# Substitutions in a minibinder against a Desulfobotulus phasin

The binder covers a largely helical surface on a phasin protein from Desulfobotulus. Segments near both ends of the target sequence, which may represent a single domain, supply hydrophobic side chains interspersed with polar ones.

Target sequence: MEPKIIAKQILDFQKTLLNNFYTTHAAVQDQGEKITRQILDPLPQVPQQTKDLVHNWITTVRQGQEKVKKFQDESLNRMERFIQETPQN

The 63-residue minibinder lays two helices against this surface.

Starting design: SAEEEVLRELLRFVIAINKQVIRTLERYVREIGGDSELVRRIRRHIRKAKRQLRAYEERLAAV

Computed backbone of the complex, before any changes:
């Protein structure tokens, strides 16, 4: 059926787009952590508590994005199963 | 029809996702700044996501 085929194509493309987005997001977070380690951590005038706060913030943001990714991935998988289970008659 | 309603709901869902992706990527470009290879990669993703968002919105209007 044309609508079911179109819906499957949209889902497949959207999964690819989201995967590319999350890979890019991970690269951005990795770069931010490297800069923090290379520039912030060696500064003796910055208290250790401040360095720890920045590292904890980076971890918190990363964990939050992983939860959003999981939710979006599962939502797309549920929609795909619903479409596959829709009768074609 | 029920199939058309499923397609409309899917389109609304992926439109919302693509808008969120675009907002996030635009924030990354602003925060990183400059013209690094990472920033150029992010800009290419923004352009692709915007083209796809327009295509989804046009199809939703036609359903």
């Amino acid at each position: 059926m044309e609508p079911k085929i179109i819906a499957k194509q949209i889902l497949d493309f959207q999964k690819t787009l989201l995967n590319n987005f999350y890979t890019t997001h991970a690269a951005v977070q990795d770069q931010g952590e490297k800069i923090t380690r290379q520039i912030l951590d060696p500064l003796p005038q910055v208290p250790q508590q401040t360095k720890d706060l920045v590292h904890n913030w980076i971890t918190t943001v990363r964990q939050g994005q992983e939860k959003v990714k999981k939710f979006q991935d599962e939502s797309l998988n549920r929609m795909e199963r619903f479409i596959q289970e829709t009768p074609q008659n | 029809s029920a199939e058309e309603e499923v397609l409309r709901e899917l389109l609304r869902f992926v439109i919302a996702i693509n808008k969120q992706v675009i907002r996030t990527l635009e924030r990354y470009v602003r925060e990183i700044g400059g013209d690094s290879e990472l920033v150029r990669r992010i800009r290419r993703h923004i352009r692709k996501a915007k083209r796809q968002l327009r295509a989804y919105e046009e199809r939703l209007a036609a359903v």

Structures and outcomes here are all computed, and nothing has been measured in a laboratory. Each round makes one substitution in the incumbent, the best design so far, and compares the variant with it.

## Round 1: isoleucine 32 to threonine

Ile32, in the binder's first helix, rests against target Val28. Threonine is predicted to be tolerated, and the starting design remains the incumbent. Thr32 has no steady partner, while binder Tyr56 gains packing against target Gln14. The hydrophobic contact from position 32 appears dispensable.

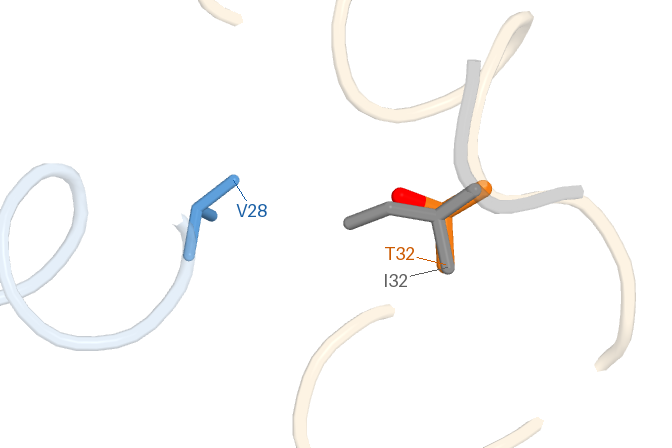
Isoleucine 32 to threonine beside target Val28, with the old side chain gray, the new one orange and the target blue. In every panel, a dashed line is a polar contact in that particular model; only those that persist from model to model count as bonds in the text.

## Round 2: leucine 25 to isoleucine

Binder Leu25, also in the first helix, lies against target Phe21. With isoleucine, predicted affinity falls, so leucine stays. The variant cannot be placed confidently on the target. Isoleucine branches closer to the backbone than leucine, a shape that may fit the aromatic ring less well.

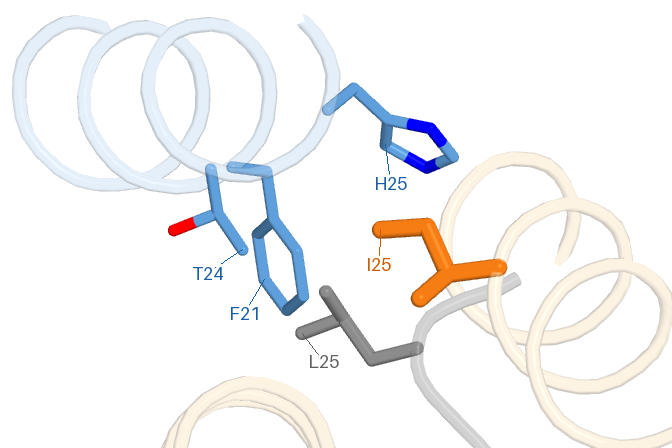
Leucine 25 to isoleucine, with target Phe21, Thr24 and His25.

## Round 3: isoleucine 42 to leucine

From the binder's second helix, Ile42 only grazes target Thr24 and Val28. Leucine leaves predicted affinity about level and is not adopted. Leu42 packs against both residues, and binder Lys48 and Tyr56 gain packing with target Leu17 and Gln14, respectively. Binder Ile32 loses target Val28, however, so the changes may offset one another.

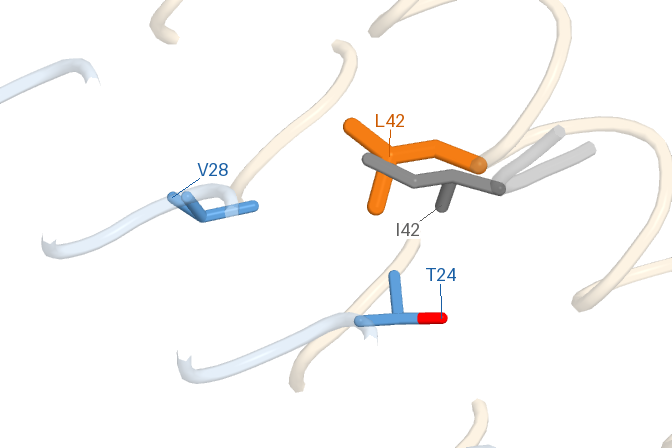
Isoleucine 42 to leucine, with target Thr24 and Val28.

## Round 4: valine 14 to leucine

Val14, in the binder's first helix, sits against target Ile10 and Gln14. Leucine is predicted to be damaging and is discarded. No reliable binding arrangement emerges, perhaps because the longer side chain overfills a space that suits valine.

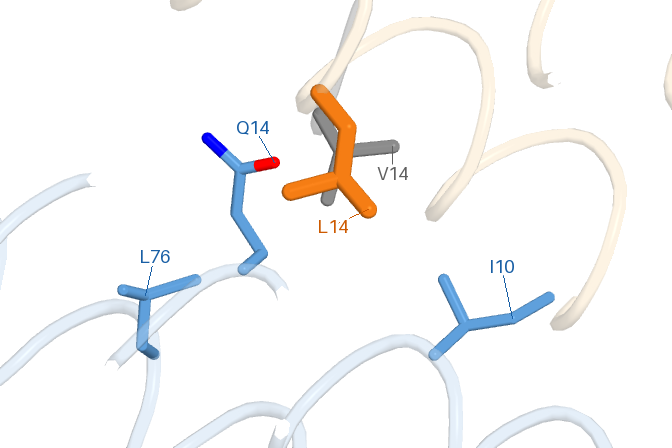
Valine 14 to leucine, with target Ile10, Gln14 and Leu76.

## Round 5: leucine 10 to isoleucine

Leu10 of the binder's first helix contacts target Ala7, Ile10 and Leu11. Isoleucine brings a predicted gain, and this variant becomes the incumbent.

The new side chain keeps target Leu11 but exchanges its other partners for target Met79 and Ile83, while binder Val6 loses its contact with that same Ile83. Position 10 now bridges segments far apart in the target sequence, which may explain the benefit. Since leucine and isoleucine are isomers, shape is a likelier cause than size.

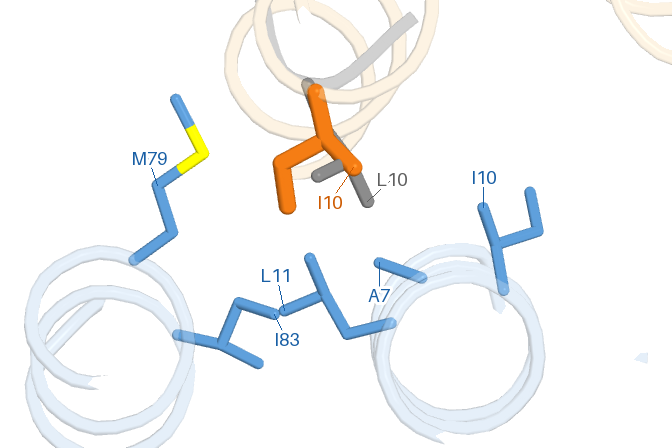
Leucine 10 to isoleucine, with target Ala7, Ile10, Leu11, Met79 and Ile83.

## Round 6: isoleucine 17 to valine

Further along the first helix, binder Ile17 leans on target Leu18. Valine is predicted to be tolerated but does not displace the incumbent. Shorter by one carbon, it merely brushes target Gln14, Leu18 and Gln72, suggesting that close packing here contributes little.

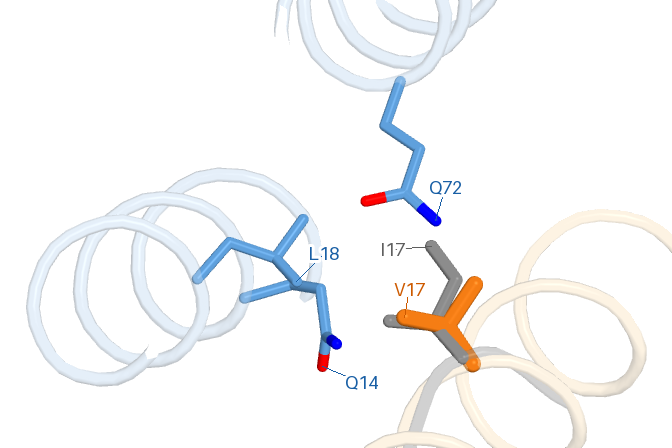
Isoleucine 17 to valine, with target Gln14, Leu18 and Gln72.

## Round 7: phenylalanine 13 to tyrosine

The ring of Phe13, in the binder's first helix, meets target Ser75, Leu76 and Met79. Adding a hydroxyl makes little predicted difference, and phenylalanine stays. Tyr13 retains only Met79 among those partners, so an aromatic ring against this flexible, hydrophobic side chain may be sufficient.

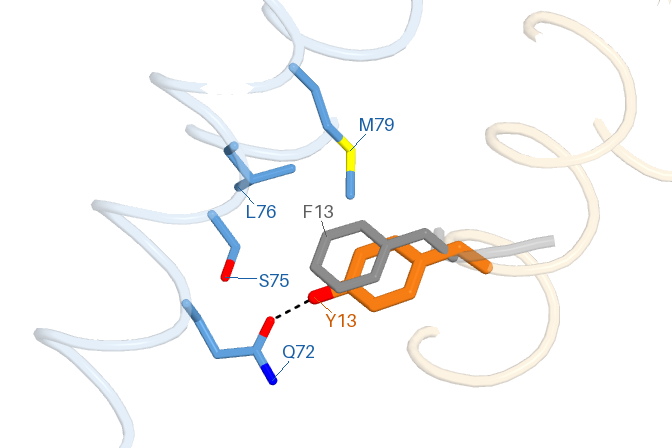
Phenylalanine 13 to tyrosine, with target Gln72, Ser75, Leu76 and Met79.

## Round 8: valine 6 to threonine

Early in the first helix, binder Val6 touches target Phe82. Predicted affinity holds steady with threonine, leaving the incumbent in place. Thr6 keeps the contact, probably because it preserves valine's branched shape while replacing a methyl group with a hydroxyl.

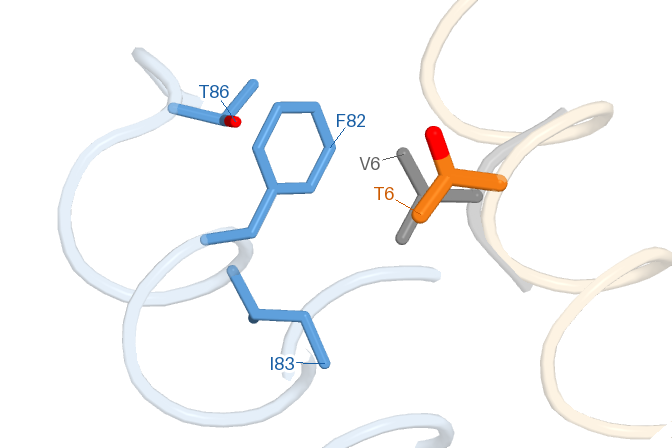
Valine 6 to threonine, with target Phe82, Ile83 and Thr86.

## Round 9: asparagine 18 to leucine

Midway along the first helix, binder Asn18 forms a hydrogen bond with target Gln14. Leucine produces a large predicted loss and is rejected. The modelled placement of the binder becomes uncertain. Although similar in size to asparagine, leucine has no side-chain donor or acceptor and may leave the target's amide without a partner.

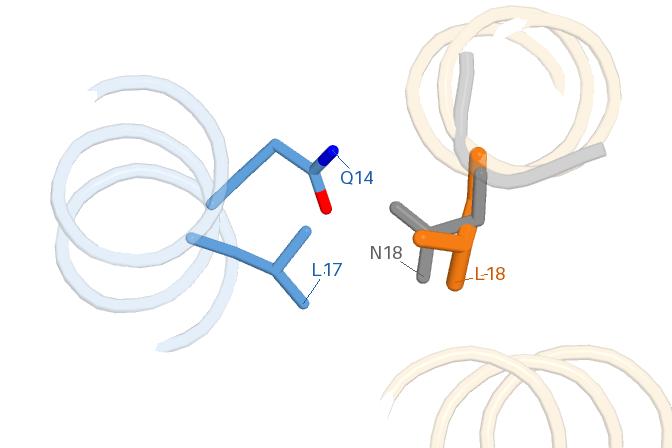
Asparagine 18 to leucine, with target Gln14 and Leu17.

## Round 10: asparagine 18 to glutamine

Binder Asn18, hydrogen-bonded to target Gln14, is now replaced by glutamine. Predicted affinity rises sharply, and the new incumbent carries both Ile10 and Gln18.

Gln18 preserves the hydrogen bond and also packs against target Gln14. Elsewhere, binder Val6 gains target Thr86, binder Ile10 gains target Ala7 and Ile10, and binder Arg59 loses its packing against target Ile6. The extra methylene may let the amide reach its partner while the nearby helical turns settle more favorably.

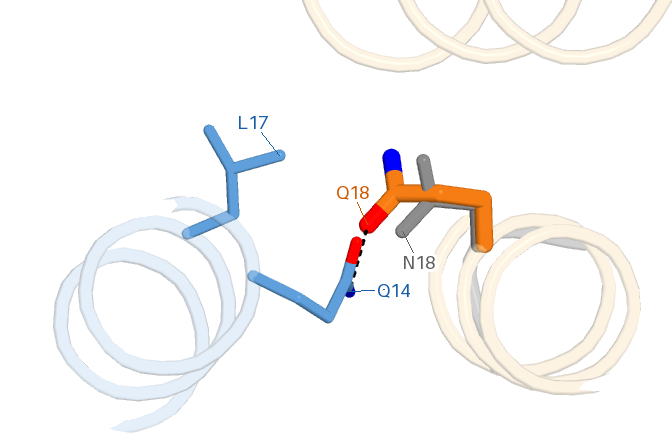
Asparagine 18 to glutamine, with target Gln14 and Leu17.

## Round 11: arginine 41 to lysine

Arg41, in the binder's second helix, skims target Thr23, Thr24 and Ala27. Lysine is predicted to be neutral and is not carried forward. It keeps the positive charge and a faint contact with target Thr24, so arginine's guanidinium group seems to have no special role.

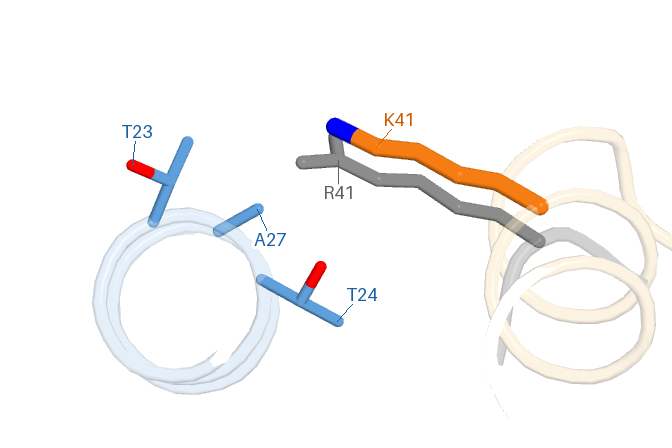
Arginine 41 to lysine, with target Thr23, Thr24 and Ala27.

## Round 12: alanine 2 to serine

Near the binder's amino terminus, Ala2 lightly touches Thr86 in a target loop. Serine yields no clear predicted gain or loss, and the incumbent stands. Ser2 makes the same slight contact, consistent with an edge position where a hydroxyl adds little.

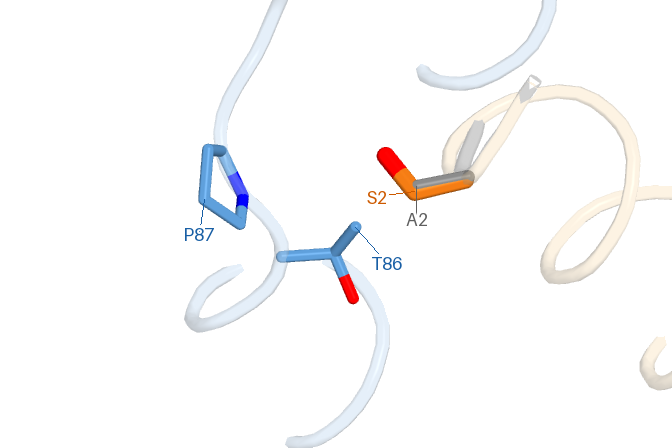
Alanine 2 to serine, with target Thr86 and Pro87.

## Round 13: arginine 59 to serine

Late in the second helix, binder Arg59 has only glancing contact with target Ile6 and Ile10. Serine is predicted to be tolerated, though arginine is retained. Ser59 makes no persistent contact, suggesting that the long side chain supplies little to the interface.

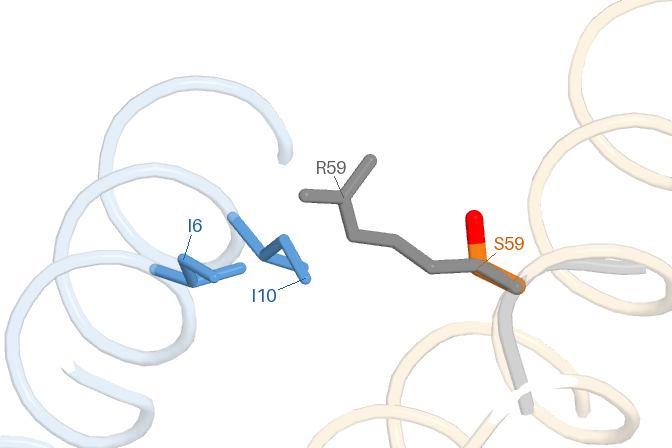
Arginine 59 to serine, with target Ile6 and Ile10.

## Round 14: histidine 45 to tryptophan

His45, in the binder's second helix, packs against target Asn20 and Phe21 and hydrogen-bonds to target Thr24. The substitution gives a predicted loss, so histidine stays.

Trp45 touches target Thr24 but loses the hydrogen bond and the other partners. Binder Tyr28 and Ile32 also lose target Val28, and binder Leu38 loses target Gln31. The bulky indole may wedge this end of the interface apart.

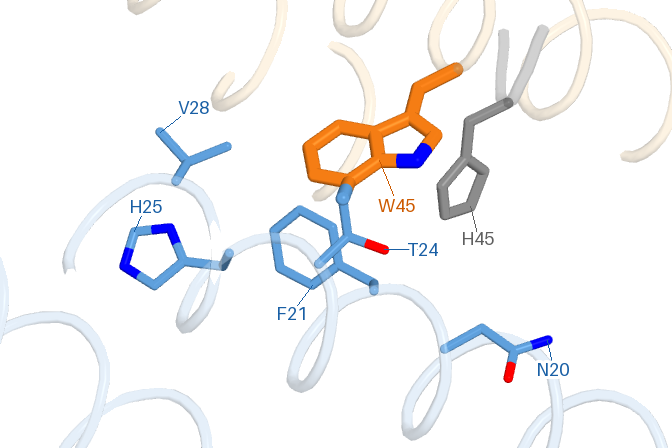
Histidine 45 to tryptophan, with target Asn20, Phe21, Thr24, His25 and Val28.

## Round 15: glutamine 18 to tyrosine

Binder Gln18 engages target Gln14 through both packing and a hydrogen bond. Tyrosine is predicted to be severely damaging, and the incumbent is unchanged. The variant has no dependable modelled position on the target. Tyrosine can form hydrogen bonds, but its large, rigid ring probably cannot reproduce the amide's geometry.

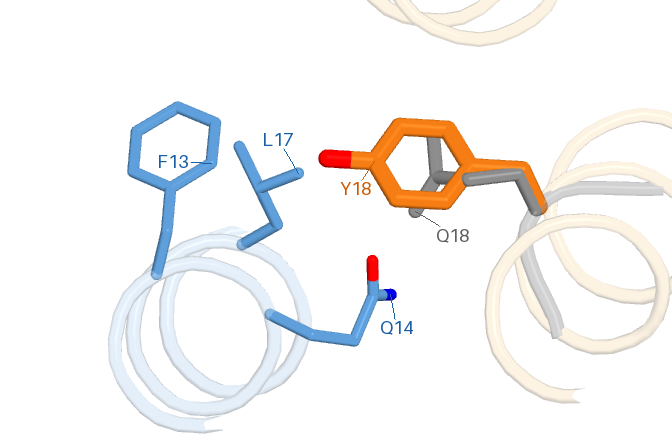
Glutamine 18 to tyrosine, with the variant laid onto the earlier design's pose beside target Phe13, Gln14 and Leu17.

## Round 16: arginine 41 to glycine

Binder Arg41 lies just within reach of target Thr23, Thr24 and Ala27. Removing its side chain leaves predicted affinity about the same, and arginine remains. Gly41 has no steady target contact. Together with the lysine result, this suggests that the position contributes little to the interface.

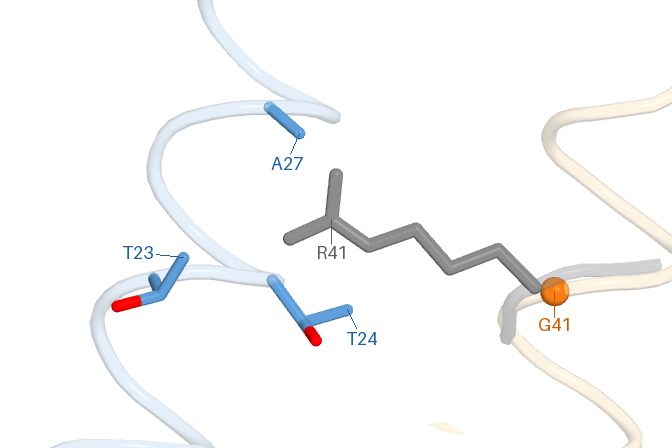
Arginine 41 to glycine, with target Thr23, Thr24 and Ala27.

## Round 17: valine 14 to leucine

Binder Val14 still contacts target Ile10 and Gln14, now in a design with substitutions at positions 10 and 18. With leucine, predicted affinity falls steeply, and valine is kept. As in round 4, the binder cannot be positioned with confidence. A predicted loss in both backgrounds strengthens the inference that space here is limited.

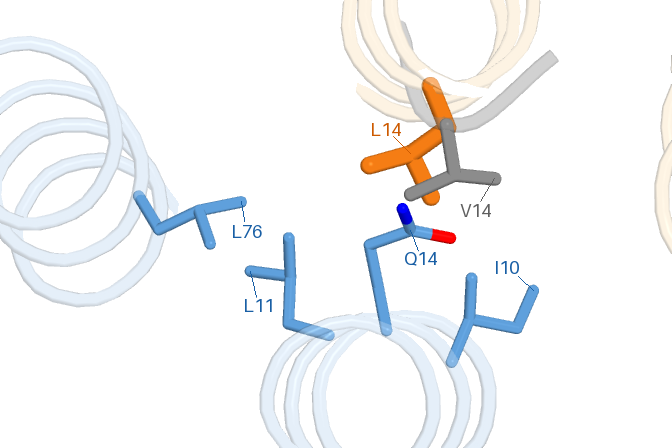
Valine 14 to leucine, with target Ile10, Leu11, Gln14 and Leu76.

## Round 18: valine 21 to proline

Val21, within the binder's first helix, rests on target Phe21. Proline is predicted to be advantageous and joins the incumbent.

Pro21 keeps the contact with that ring. Binder Glu9 gains target Phe82, binder Ile42 replaces binder Ile32 against target Val28, and binder Gln18 loses its packing with target Gln14 while keeping the hydrogen bond. Proline lacks a backbone amide hydrogen and usually disturbs a helix. A small bend might help here, but the contacts alone do not explain the result.

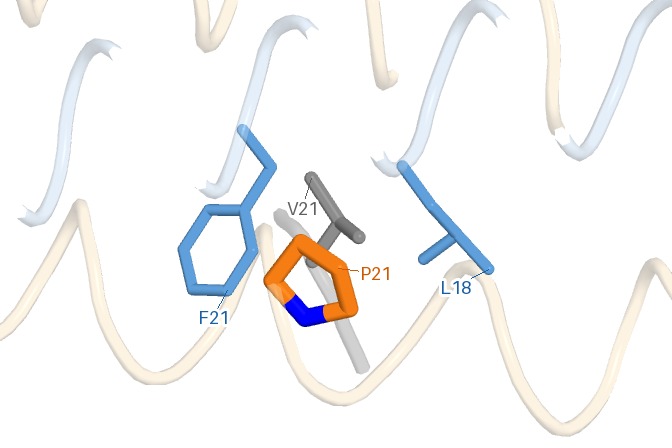
Valine 21 to proline, with target Leu18 and Phe21.

## The resulting design and what the target favors

The best design combines leucine 10 to isoleucine, asparagine 18 to glutamine and valine 21 to proline. It shows a large predicted gain over the start, and its interface is modelled with confidence.

Final design: SAEEEVLREILRFVIAIQKQPIRTLERYVREIGGDSELVRRIRRHIRKAKRQLRAYEERLAAV

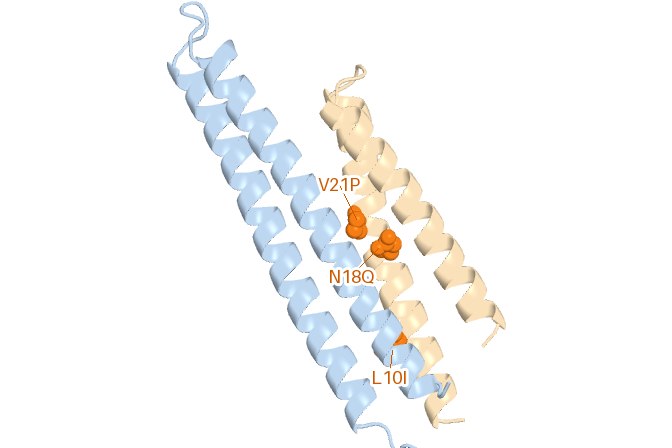
The whole final complex, with the target pale blue, the binder pale orange and the side chains that differ from the start as orange spheres.

The predictions favor a closely fitted hydrophobic face around a polar contact with target Gln14. At binder position 18 they prefer an amide, with glutamine well ahead of asparagine. They also favor isoleucine at 10, bridging target Ala7 and Ile10 to target Met79 and Ile83, and compact valine at 14. Around target Phe21, the preferred binder residues are Pro21, Leu25 and His45, which also hydrogen-bonds to target Thr24.

Binder Gln20, Tyr28 and Tyr56 form modelled hydrogen bonds to target Gln72, His25 and Gln14, respectively, although no round tests their importance. Binder positions 2, 6, 13, 17, 32, 41, 42 and 59 accept the substitutions tried without clear predicted benefit.

The predictions argue against leucine or tyrosine at binder position 18, the added bulk of leucine at 14 or tryptophan at 45, and isoleucine at 25. On this surface they favor shape and well-placed hydrogen bonds over simply making side chains larger or more hydrophobic.